# Reshaping a minibinder against a papain-like cysteine peptidase

A tryptophan sits in a loop of the target, a papain-like cysteine peptidase from Bacilli, at a site that also includes charged loops and a helix rich in aromatic residues. The binder is a 77-residue miniprotein with three helices. Every structure and binding outcome here comes from computation, not experiment.

Target sequence: MNKYKNVISLGFFCSTALELKKIGLRDSSGPFDWIISDFKGIIDCIDNGFEDILKYGNMSQYKETPNYYVDTIYNFHFYHDFSRYDALSDQLPNVKDKYVRRIKRFYEKIKEPTLFIRYIKNQEEIIYIENNYEGIMSIIKKYNESNDLILISNDNIISNSLHTFRVQKDEGDSVARNFLDKNIELKNFLCSDIYDKDKRSANLQVNDKNKQFQSYLGKFFSKIKRKLKSPYVHNSTWKETM

Starting binder: MRYRPTREQRVILRAAAAFLRDYFEREGDDFELDDLMFLVWQEAVDVFFLEYNEDFRQALYQTVRDVIEDYRRRRRR

The two are predicted to dock like this:
């Protein structure tokens, strides 16, 4: 009998979901896995049933970066889902269909005991959580009283009232991307019997297949790389045949 | 200004497509699409020492998307 049926990333960025997948806790993409987010936006979005998400009038381009859009209602940064080759209006229906499926699955999952995990973005966010903790937890537990929230933070983020699993950020970065390697207590907790052993094993078998896929792909790419560096017909021949 | 892949980028895109088509025919498709796109991108960056280029990343993602959707479409009958 496991404490949680699901473990779900609430961001703030993709490494949270990637680390959960690495240890067999994620079997599919959630609605927050591939965005950059503010926690207030996450909580408001969950509470509002994702109302008005991915609506054309609410999407704006971020800092003139062609494939990077921001949802202005929740301040969600969609840096992963959109192509620069198509107009937003042309590709938005397909992206929205993908997120509708993720949102449906999300709400099905959180009706069962779910552990939510958030990598804290900055000091302002920890202050937000301190000031609104009861409201935040009320929203999370609305769907199941056994729902819980754990927090990960860089060492330089300070709170006297909230427990966080602390990590040292990567050199030259603002985050720790492989954060499970940097907090053994968190890793041990997430690898414990809080989650169904058979589901974890099945998820890890998918991971092993993915690793073998990457190894085969890597060997193939390495052969291609060597051909690009070898003495051969000059580059214009490749361009002209393509 | 329209993105046009460099010769190296075109070679990588074609290599990824060829590899994926062959892989799916032999092993089948058991991937969540966003994970697959990330796995392919990560490996391309690692092997080719790519500097970040959003245009190329999107082109590679589209290549992955096209190949897996074509495979799934052909398998349905």
């Amino acid at each position: 009998m496991n404490k949680y049926k699901n473990v779900i990333s609430l961001g703030f960025f993709c490494s949270t979901a990637l680390e959960l997948k690495k240890i067999g806790l994620r079997d599919s993409s959630g609605p927050f896995d591939w965005i950059i987010s503010d926690f207030k936006g996450i909580i408001d979005c969950i509470d509002n049933g994702f109302e008005d998400i991915l609506k054309y009038g609410n999407m704006s381009q971020y800092k003139e970066t062609p494939n990077y859009y921001v949802d202005t209602i929740y301040n969600f940064h969609f840096y992963h889902d959109f192509s620069r080759y198509d107009a937003l209006s042309d590709q938005l229906p397909n992206v929205k269909d993908k997120y509708v499926r993720r949102i449906k699955r999300f709400y099905e999952k959180i009706k069962e005991p779910t552990l939510f995990i958030r990598y804290i973005k900055n000091q302002e966010e920890i202050i937000y959580i301190e000031n609104n903790y009861e409201g935040i937890m009320s929203i999370i537990k609305k769907y199941n009283e056994s729902n819980d929230l754990i927090l990960i933070s860089n060492d330089n983020i300070i709170s006297n009232s909230l427990h966080t699993f602390r990590v040292q950020k990567d050199e030259g970065d603002s985050v720790a991307r492989n954060f499970l390697d940097k907090n053994i207590e968190l890793k041990n907790f997430l690898c414990s019997d809080i989650y169904d052993k058979d589901k974890r094993s099945a998820n890890l078998q998918v991971n092993d297949k993915n690793k073998q896929f990457q190894s085969y792909l890597g060997k193939f790419f390495s052969k291609i790389k060597r051909k690009l560096k070898s003495p051969y017909v000059h580059n214009s021949t490749w361009k002209e045949t393509m | 200004m329209r993105y046009r892949p460099t010769r190296e980028q075109r070679v990588i895109l074609r290599a990824a497509a060829a590899f994926l088509r062959d892989y799916f025919e032999r092993e089948g498709d058991d991937f969540e699409l966003d994970d697959l796109m990330f796995l392919v991108w990560q490996e391309a960056v690692d092997v080719f020492f790519l500097e970040y280029n959003e245009d190329f990343r999107q082109a590679l993602y589209q290549t992955v998307r096209d190949v897996i959707e074509d495979y799934r479409r052909r398998r349905r009958r």

Each variant is made from, and compared with, the best design so far, called the template. All substitutions are in the binder.

## 1. Asp34Glu

Problem: What does Asp34Glu do in helix 2?

Solution: It is predicted to boost binding and enters the template. Either acid packs on the target's Trp34 and forms salt bridges with Lys98 and Arg102, close to the like-charged Asp81. The binder's Glu32 loses its bridge to Arg102. These contacts leave the gain unexplained, though longer reach may suit the basic pair.

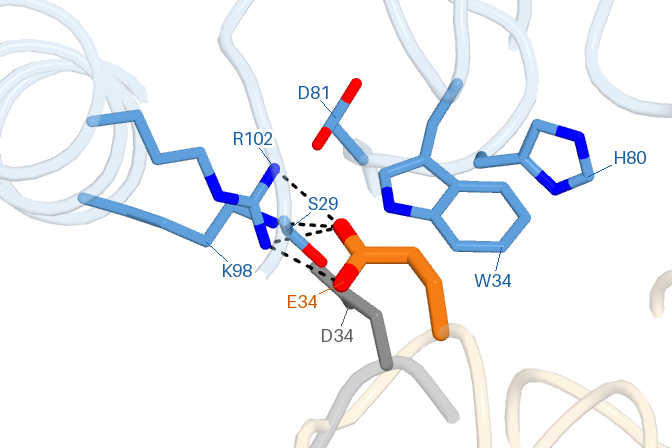
Asp34Glu near the target's Trp34, Lys98 and Arg102, with the old side chain gray, the new one orange and target residues blue. These views use one predicted model apiece and draw its polar contacts as dashes; some don't hold up in repeat predictions, and the text doesn't count them.

## 2. Glu32Gln

Problem: How does Glu32Gln fare in the loop before helix 2?

Solution: Predicted binding diminishes, so the template stands. Glu32 packs on the target's Ser28 and hydrogen-bonds to Ser29, including its backbone, whereas glutamine only grazes this loop. A carboxylate is probably the better hydrogen-bond acceptor here.

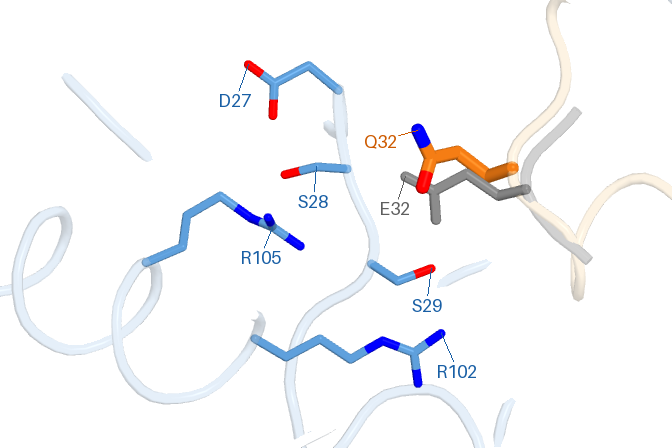
Glu32Gln beside the target's Asp27, Ser28 and Ser29.

## 3. Gln9Glu

Problem: What follows from Gln9Glu in helix 1?

Solution: Binding is predicted to stay about level, and Gln9 remains. Neither side chain keeps a steady contact with the target, so the added charge has no obvious partner.

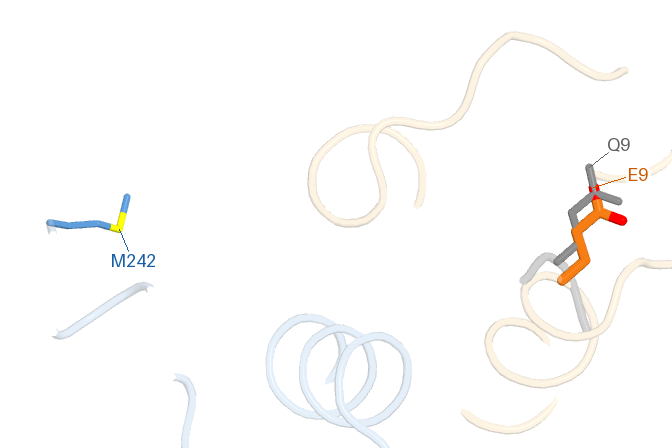
Gln9Glu with the target's Met242.

## 4. Glu43Asp and Ala44Pro

Problem: What happens with Glu43Asp and Ala44Pro in helix 2?

Solution: The pair is predicted to diminish binding sharply and is dropped. In the template, Glu43 lies against the target's Gln214, Leu217, Gly218 and Phe221, and Ala44 also touches Phe221. The variant cannot be placed reliably on the target. Proline may disrupt the helix and aspartate offers less packing surface, but their effects cannot be separated.

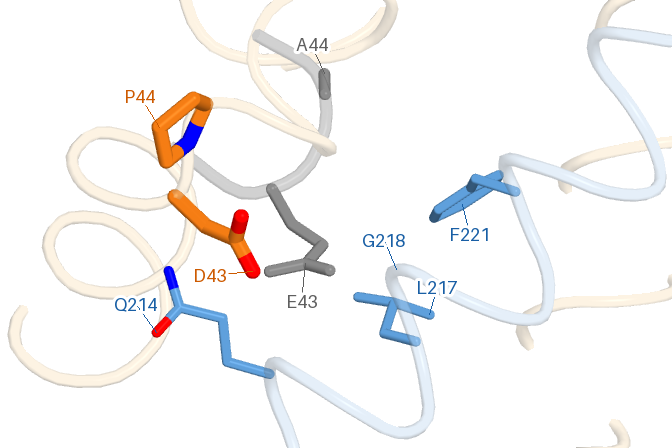
Glu43Asp and Ala44Pro with the target's Gln214, Leu217, Gly218 and Phe221.

## 5. Arg2Tyr

Problem: How does Arg2Tyr fare near the N-terminus?

Solution: The prediction hardly moves, and the template keeps Arg2. Neither residue engages the target consistently, which probably explains the indifference.

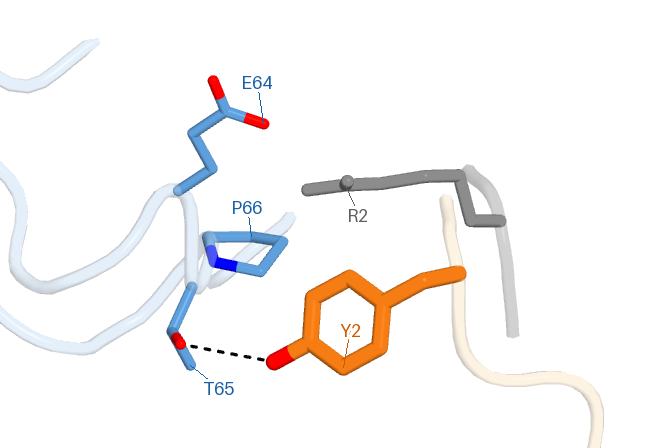
Arg2Tyr with the target's Glu64, Thr65 and Pro66.

## 6. Met37Gln, Phe38Glu and Gln62Glu

Problem: What do Met37Gln and Phe38Glu in helix 2 do alongside Gln62Glu in helix 3?

Solution: Together they are predicted to boost binding, and all three are carried forward. Glu38 keeps phenylalanine's contact with the target's Leu18, adds packing on Trp34 and hydrogen-bonds to His80. Position 37 only brushes His80, before and after.

Glu62 retains glutamine's contacts with the target's Ser83 and Tyr85, adds hydrogen bonds to Asn67 and the Arg84 backbone, and forms a salt bridge with Arg84, which the binder's Asp55 gives up. The binder's Glu32 also regains its bridge to Arg102. The richer polar network may explain the gain, but no single substitution can be credited.

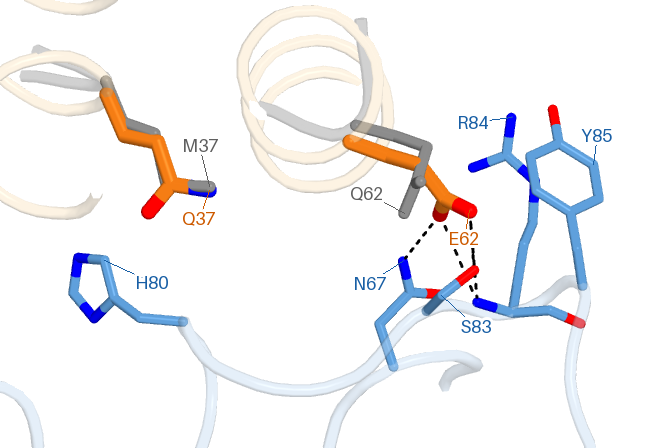
Gln62Glu and Met37Gln with the target's Asn67, His80, Ser83, Arg84 and Tyr85.

## 7. Leu36Ser, Gln37Phe and Glu62Gly

Problem: What comes of Leu36Ser, Gln37Phe and Glu62Gly, across helices 2 and 3?

Solution: Predicted binding diminishes steeply, and none is kept. Phe37 gains packing on the target's His80, but Ser36 loses leucine's contact with Phe213, and Gly62 abandons the network around Asn67, Ser83 and Arg84. The two losses plausibly outweigh the gain.

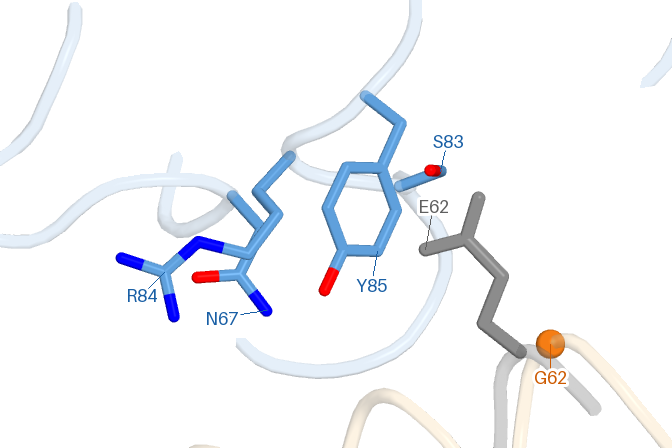
Glu62Gly with the target's Asn67, Ser83, Arg84 and Tyr85.

## 8. Gln42Met, Ala59Arg and Arg65Gly

Problem: How does the binder respond to Gln42Met in helix 2 with Ala59Arg and Arg65Gly in helix 3?

Solution: The set is predicted to diminish binding greatly, leaving the template unchanged. Met42 finds the target's Leu18, where glutamine only skimmed Gln214. However, Arg59 brings positive charge against Arg84, and Gly65 loses arginine's hydrogen bonds to the His80 and Phe82 backbone. Repulsion and lost anchoring may both contribute.

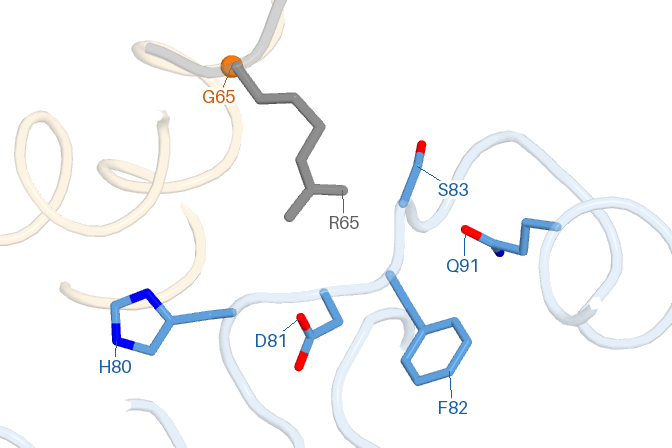
Arg65Gly with the target's His80, Asp81, Phe82 and Ser83.

## 9. Glu34Lys, Gln37Glu and Val47Gln

Problem: What is the effect of Glu34Lys, Gln37Glu and Val47Gln in helix 2?

Solution: Binding is expected to diminish markedly, so all are discarded. Lys34 hydrogen-bonds to the backbone of the target's His80, but forfeits both salt bridges and sits near the like-charged Lys98. Glu37 has no steady contact, and Gln47 trades packing on Lys225 for Gly218. The charge reversal at 34 is a likely cause, though it is not tested alone.

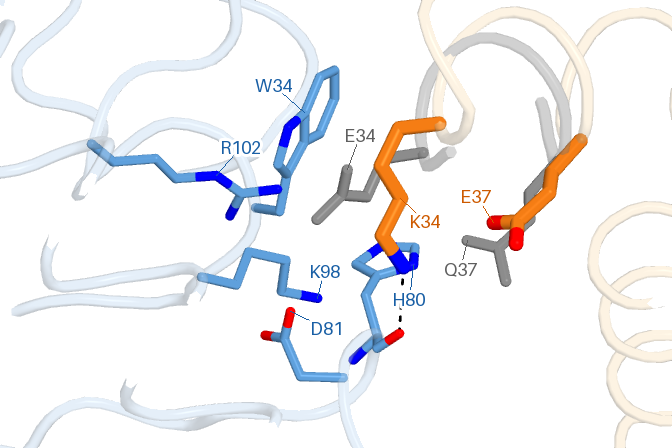
Glu34Lys and Gln37Glu with the target's Trp34, His80, Lys98 and Arg102.

## 10. Glu34Asp and Arg57Lys

Problem: What results from Glu34Asp in helix 2 with Arg57Lys in helix 3?

Solution: A large drop in binding is predicted, and the template holds. Asp34 keeps the salt bridges and gains a hydrogen bond to the target's His80, while the binder's Glu38 loses its own. Lys57 scarcely reaches Tyr79, on which arginine packs. Variant 1 also favors glutamate at 34, but the loss at 57 may matter too.

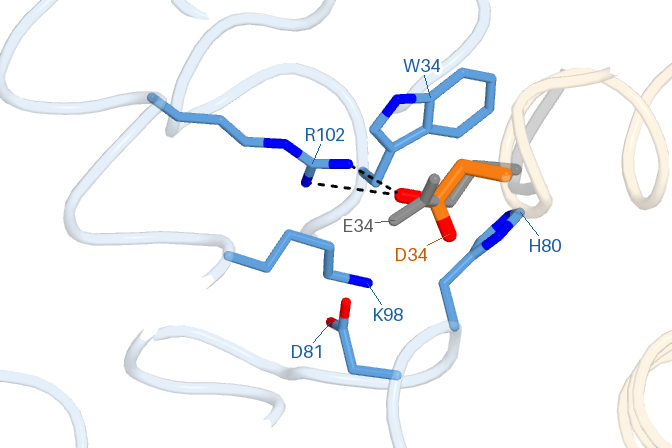
Glu34Asp with the target's Trp34, His80, Asp81, Lys98 and Arg102.

## 11. Asp35Glu and Leu39Gln

Problem: How do Asp35Glu and Leu39Gln fare in helix 2?

Solution: They are predicted to boost binding, and both join the template. Glu35 preserves the salt bridges to the target's Lys21 and Arg26 and adds packing on Leu18. Gln39 gives up leucine's contact with Phe213 and a backbone hydrogen bond to Gln214, but still packs on Gln214 and now hydrogen-bonds to Asn210. Extra reach at 35, a polar match at 39, or both may be responsible.

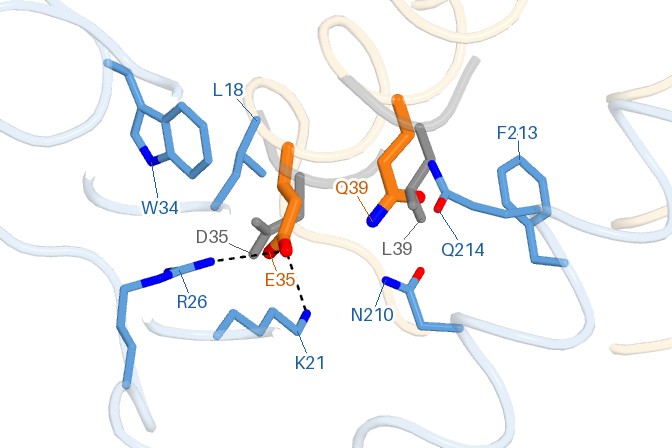
Asp35Glu and Leu39Gln with the target's Leu18, Lys21, Arg26, Asn210 and Gln214.

## 12. Gln39Asn, Tyr61Val and Asp66Val

Problem: What does Gln39Asn in helix 2 do with Tyr61Val and Asp66Val in helix 3?

Solution: Modelled binding diminishes heavily, and the variant is set aside. The shorter Asn39 loses the hydrogen bond to the target's Asn210, making a backbone one to Gln214 instead. Val61 still touches His80, but lacks tyrosine's hydrogen bond to it and its packing on Tyr79. Asp66 has only a faint contact with Tyr85 to lose, so the other two seem likelier causes.

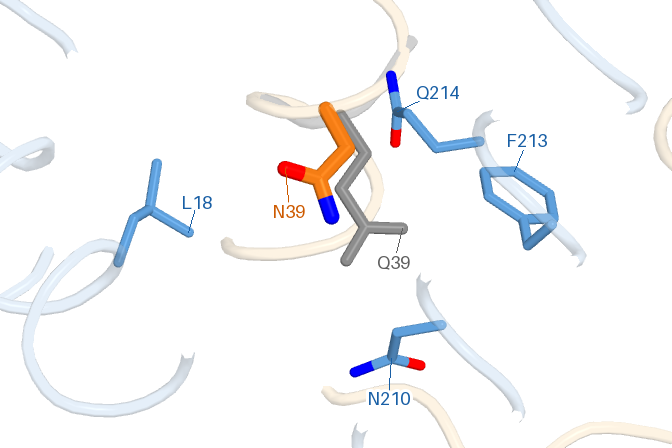
Gln39Asn with the target's Asn210, Phe213 and Gln214.

## 13. Ala16Glu, Leu36Phe and Phe48Leu

Problem: What follows from Ala16Glu in helix 1 with Leu36Phe and Phe48Leu in helix 2?

Solution: The trio is predicted to diminish binding substantially and is not retained. Glu16 loses alanine's contact with the target's Phe221, while Phe36 packs on Phe213 as leucine does. Leu48 keeps Phe221 and Lys225 but misses Ile224 and Leu228. A charge beside this hydrophobic face and thinner coverage of it could both be costly.

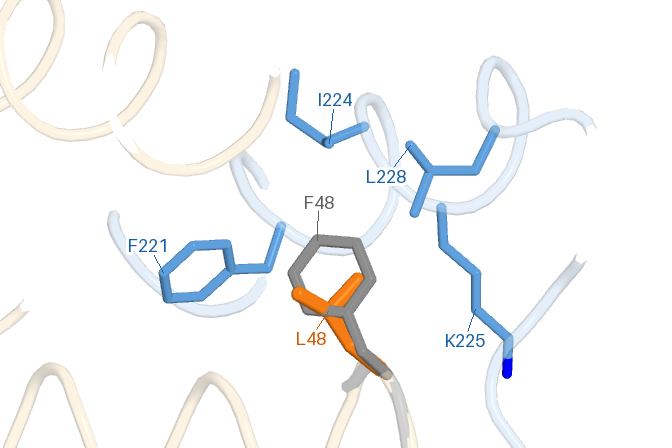
Phe48Leu with the target's Phe221, Ile224, Lys225 and Leu228.

## 14. Ala15Leu and Arg57Glu

Problem: What happens with Ala15Leu in helix 1 and Arg57Glu in helix 3?

Solution: Predicted binding diminishes by a wide margin, so neither is adopted. Leu15 adds the target's Phe220 to alanine's contact with Ile224, but the binder's Phe48 loses Ile224, possibly through crowding. Glu57, like lysine earlier, hardly meets Tyr79. Arginine's flat guanidinium group may suit that ring, though neither replacement is tested alone.

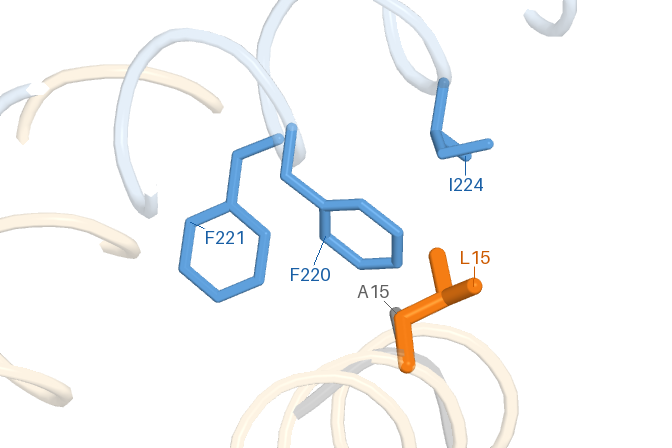
Ala15Leu with the target's Phe220, Phe221 and Ile224.

## 15. Glu54Phe

Problem: What does Glu54Phe do in helix 3?

Solution: Binding is predicted to be essentially unchanged, and Glu54 stays. Glutamate packs on the target's Tyr68, and phenylalanine adds Tyr62 and Thr65. The wider contact brings no evident benefit, suggesting a tolerant position.

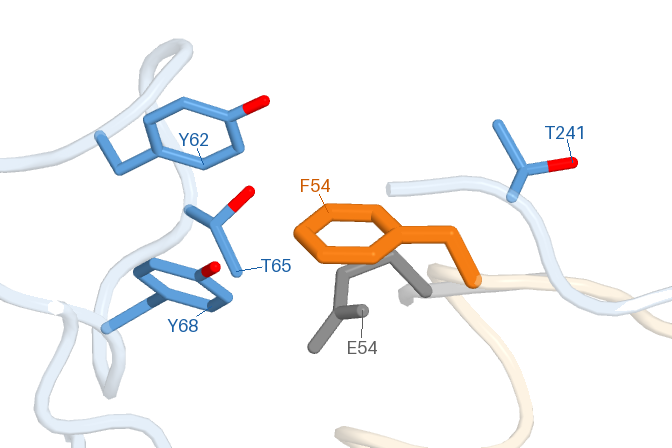
Glu54Phe with the target's Tyr62, Thr65 and Tyr68.

## 16. Glu38Trp

Problem: How does Glu38Trp fare in helix 2?

Solution: It is predicted to diminish binding severely, and Glu38 is kept. Tryptophan preserves packing on the target's Cys14 and Trp34 and adds Leu18, but loses the hydrogen bond to His80. The binder's Gln37 also loses contact with His80. This spot appears to prefer a hydrogen-bond acceptor to aromatic bulk.

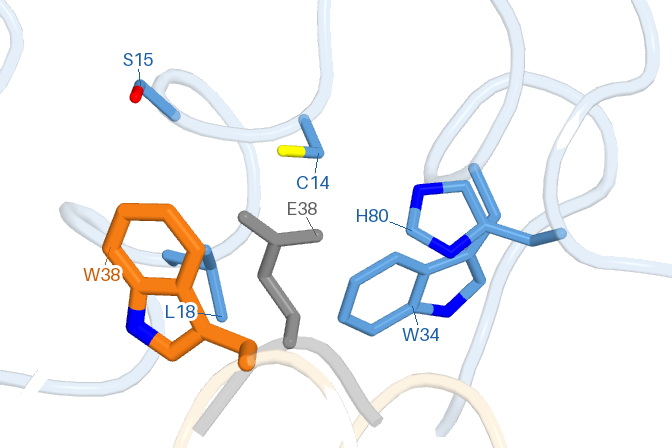
Glu38Trp with the target's Cys14, Leu18, Trp34 and His80.

## What this target wants

The best design is variant 11, carrying Asp34Glu, Asp35Glu, Met37Gln, Phe38Glu, Leu39Gln and Gln62Glu. It is predicted to bind far better than the starting binder, with a confidently modelled interface.

Final binder: MRYRPTREQRVILRAAAAFLRDYFEREGDDFELEELQEQVWQEAVDVFFLEYNEDFRQALYETVRDVIEDYRRRRRR

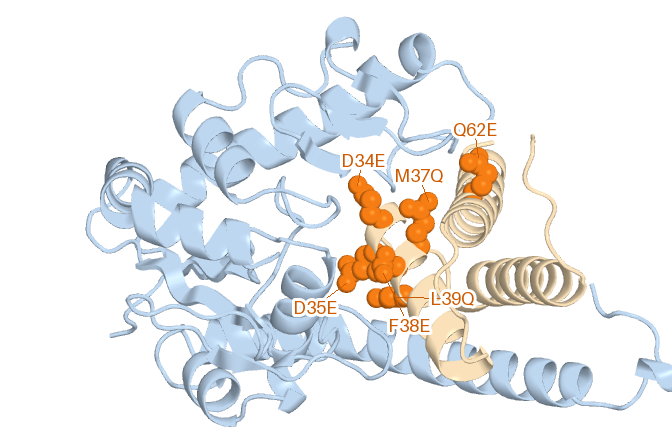
The final complex, with the target pale blue, the binder pale orange and side chains that differ from the start as orange spheres.

The predictions favor glutamates around the target's Trp34: binder position 34 for Lys98 and Arg102, 35 for Lys21 and Arg26, 38 for His80, and 32 for Ser29. Single substitutions support the choices at 32, 34 and 38.

Along the target's helix from Phe213 to Leu228, the models favor hydrophobic cover from the binder's Phe19, Leu36, Val47 and Phe48, with small alanines at 15, 16 and 44 and Gln39 reaching Asn210. Against the target's loop from Tyr79 to Tyr85, they favor long or aromatic side chains able to pack and hydrogen-bond: the binder's Arg57, Tyr61, Glu62 and Arg65. These preferences rest on grouped substitutions or on contacts alone.

The predictions argue against positive charge facing the target's Lys98 or Arg84, proline within helix 2, shortened polar anchors and tryptophan at binder position 38. Binder positions 2, 9 and 54 tolerate the substitutions tried, with no predicted gain.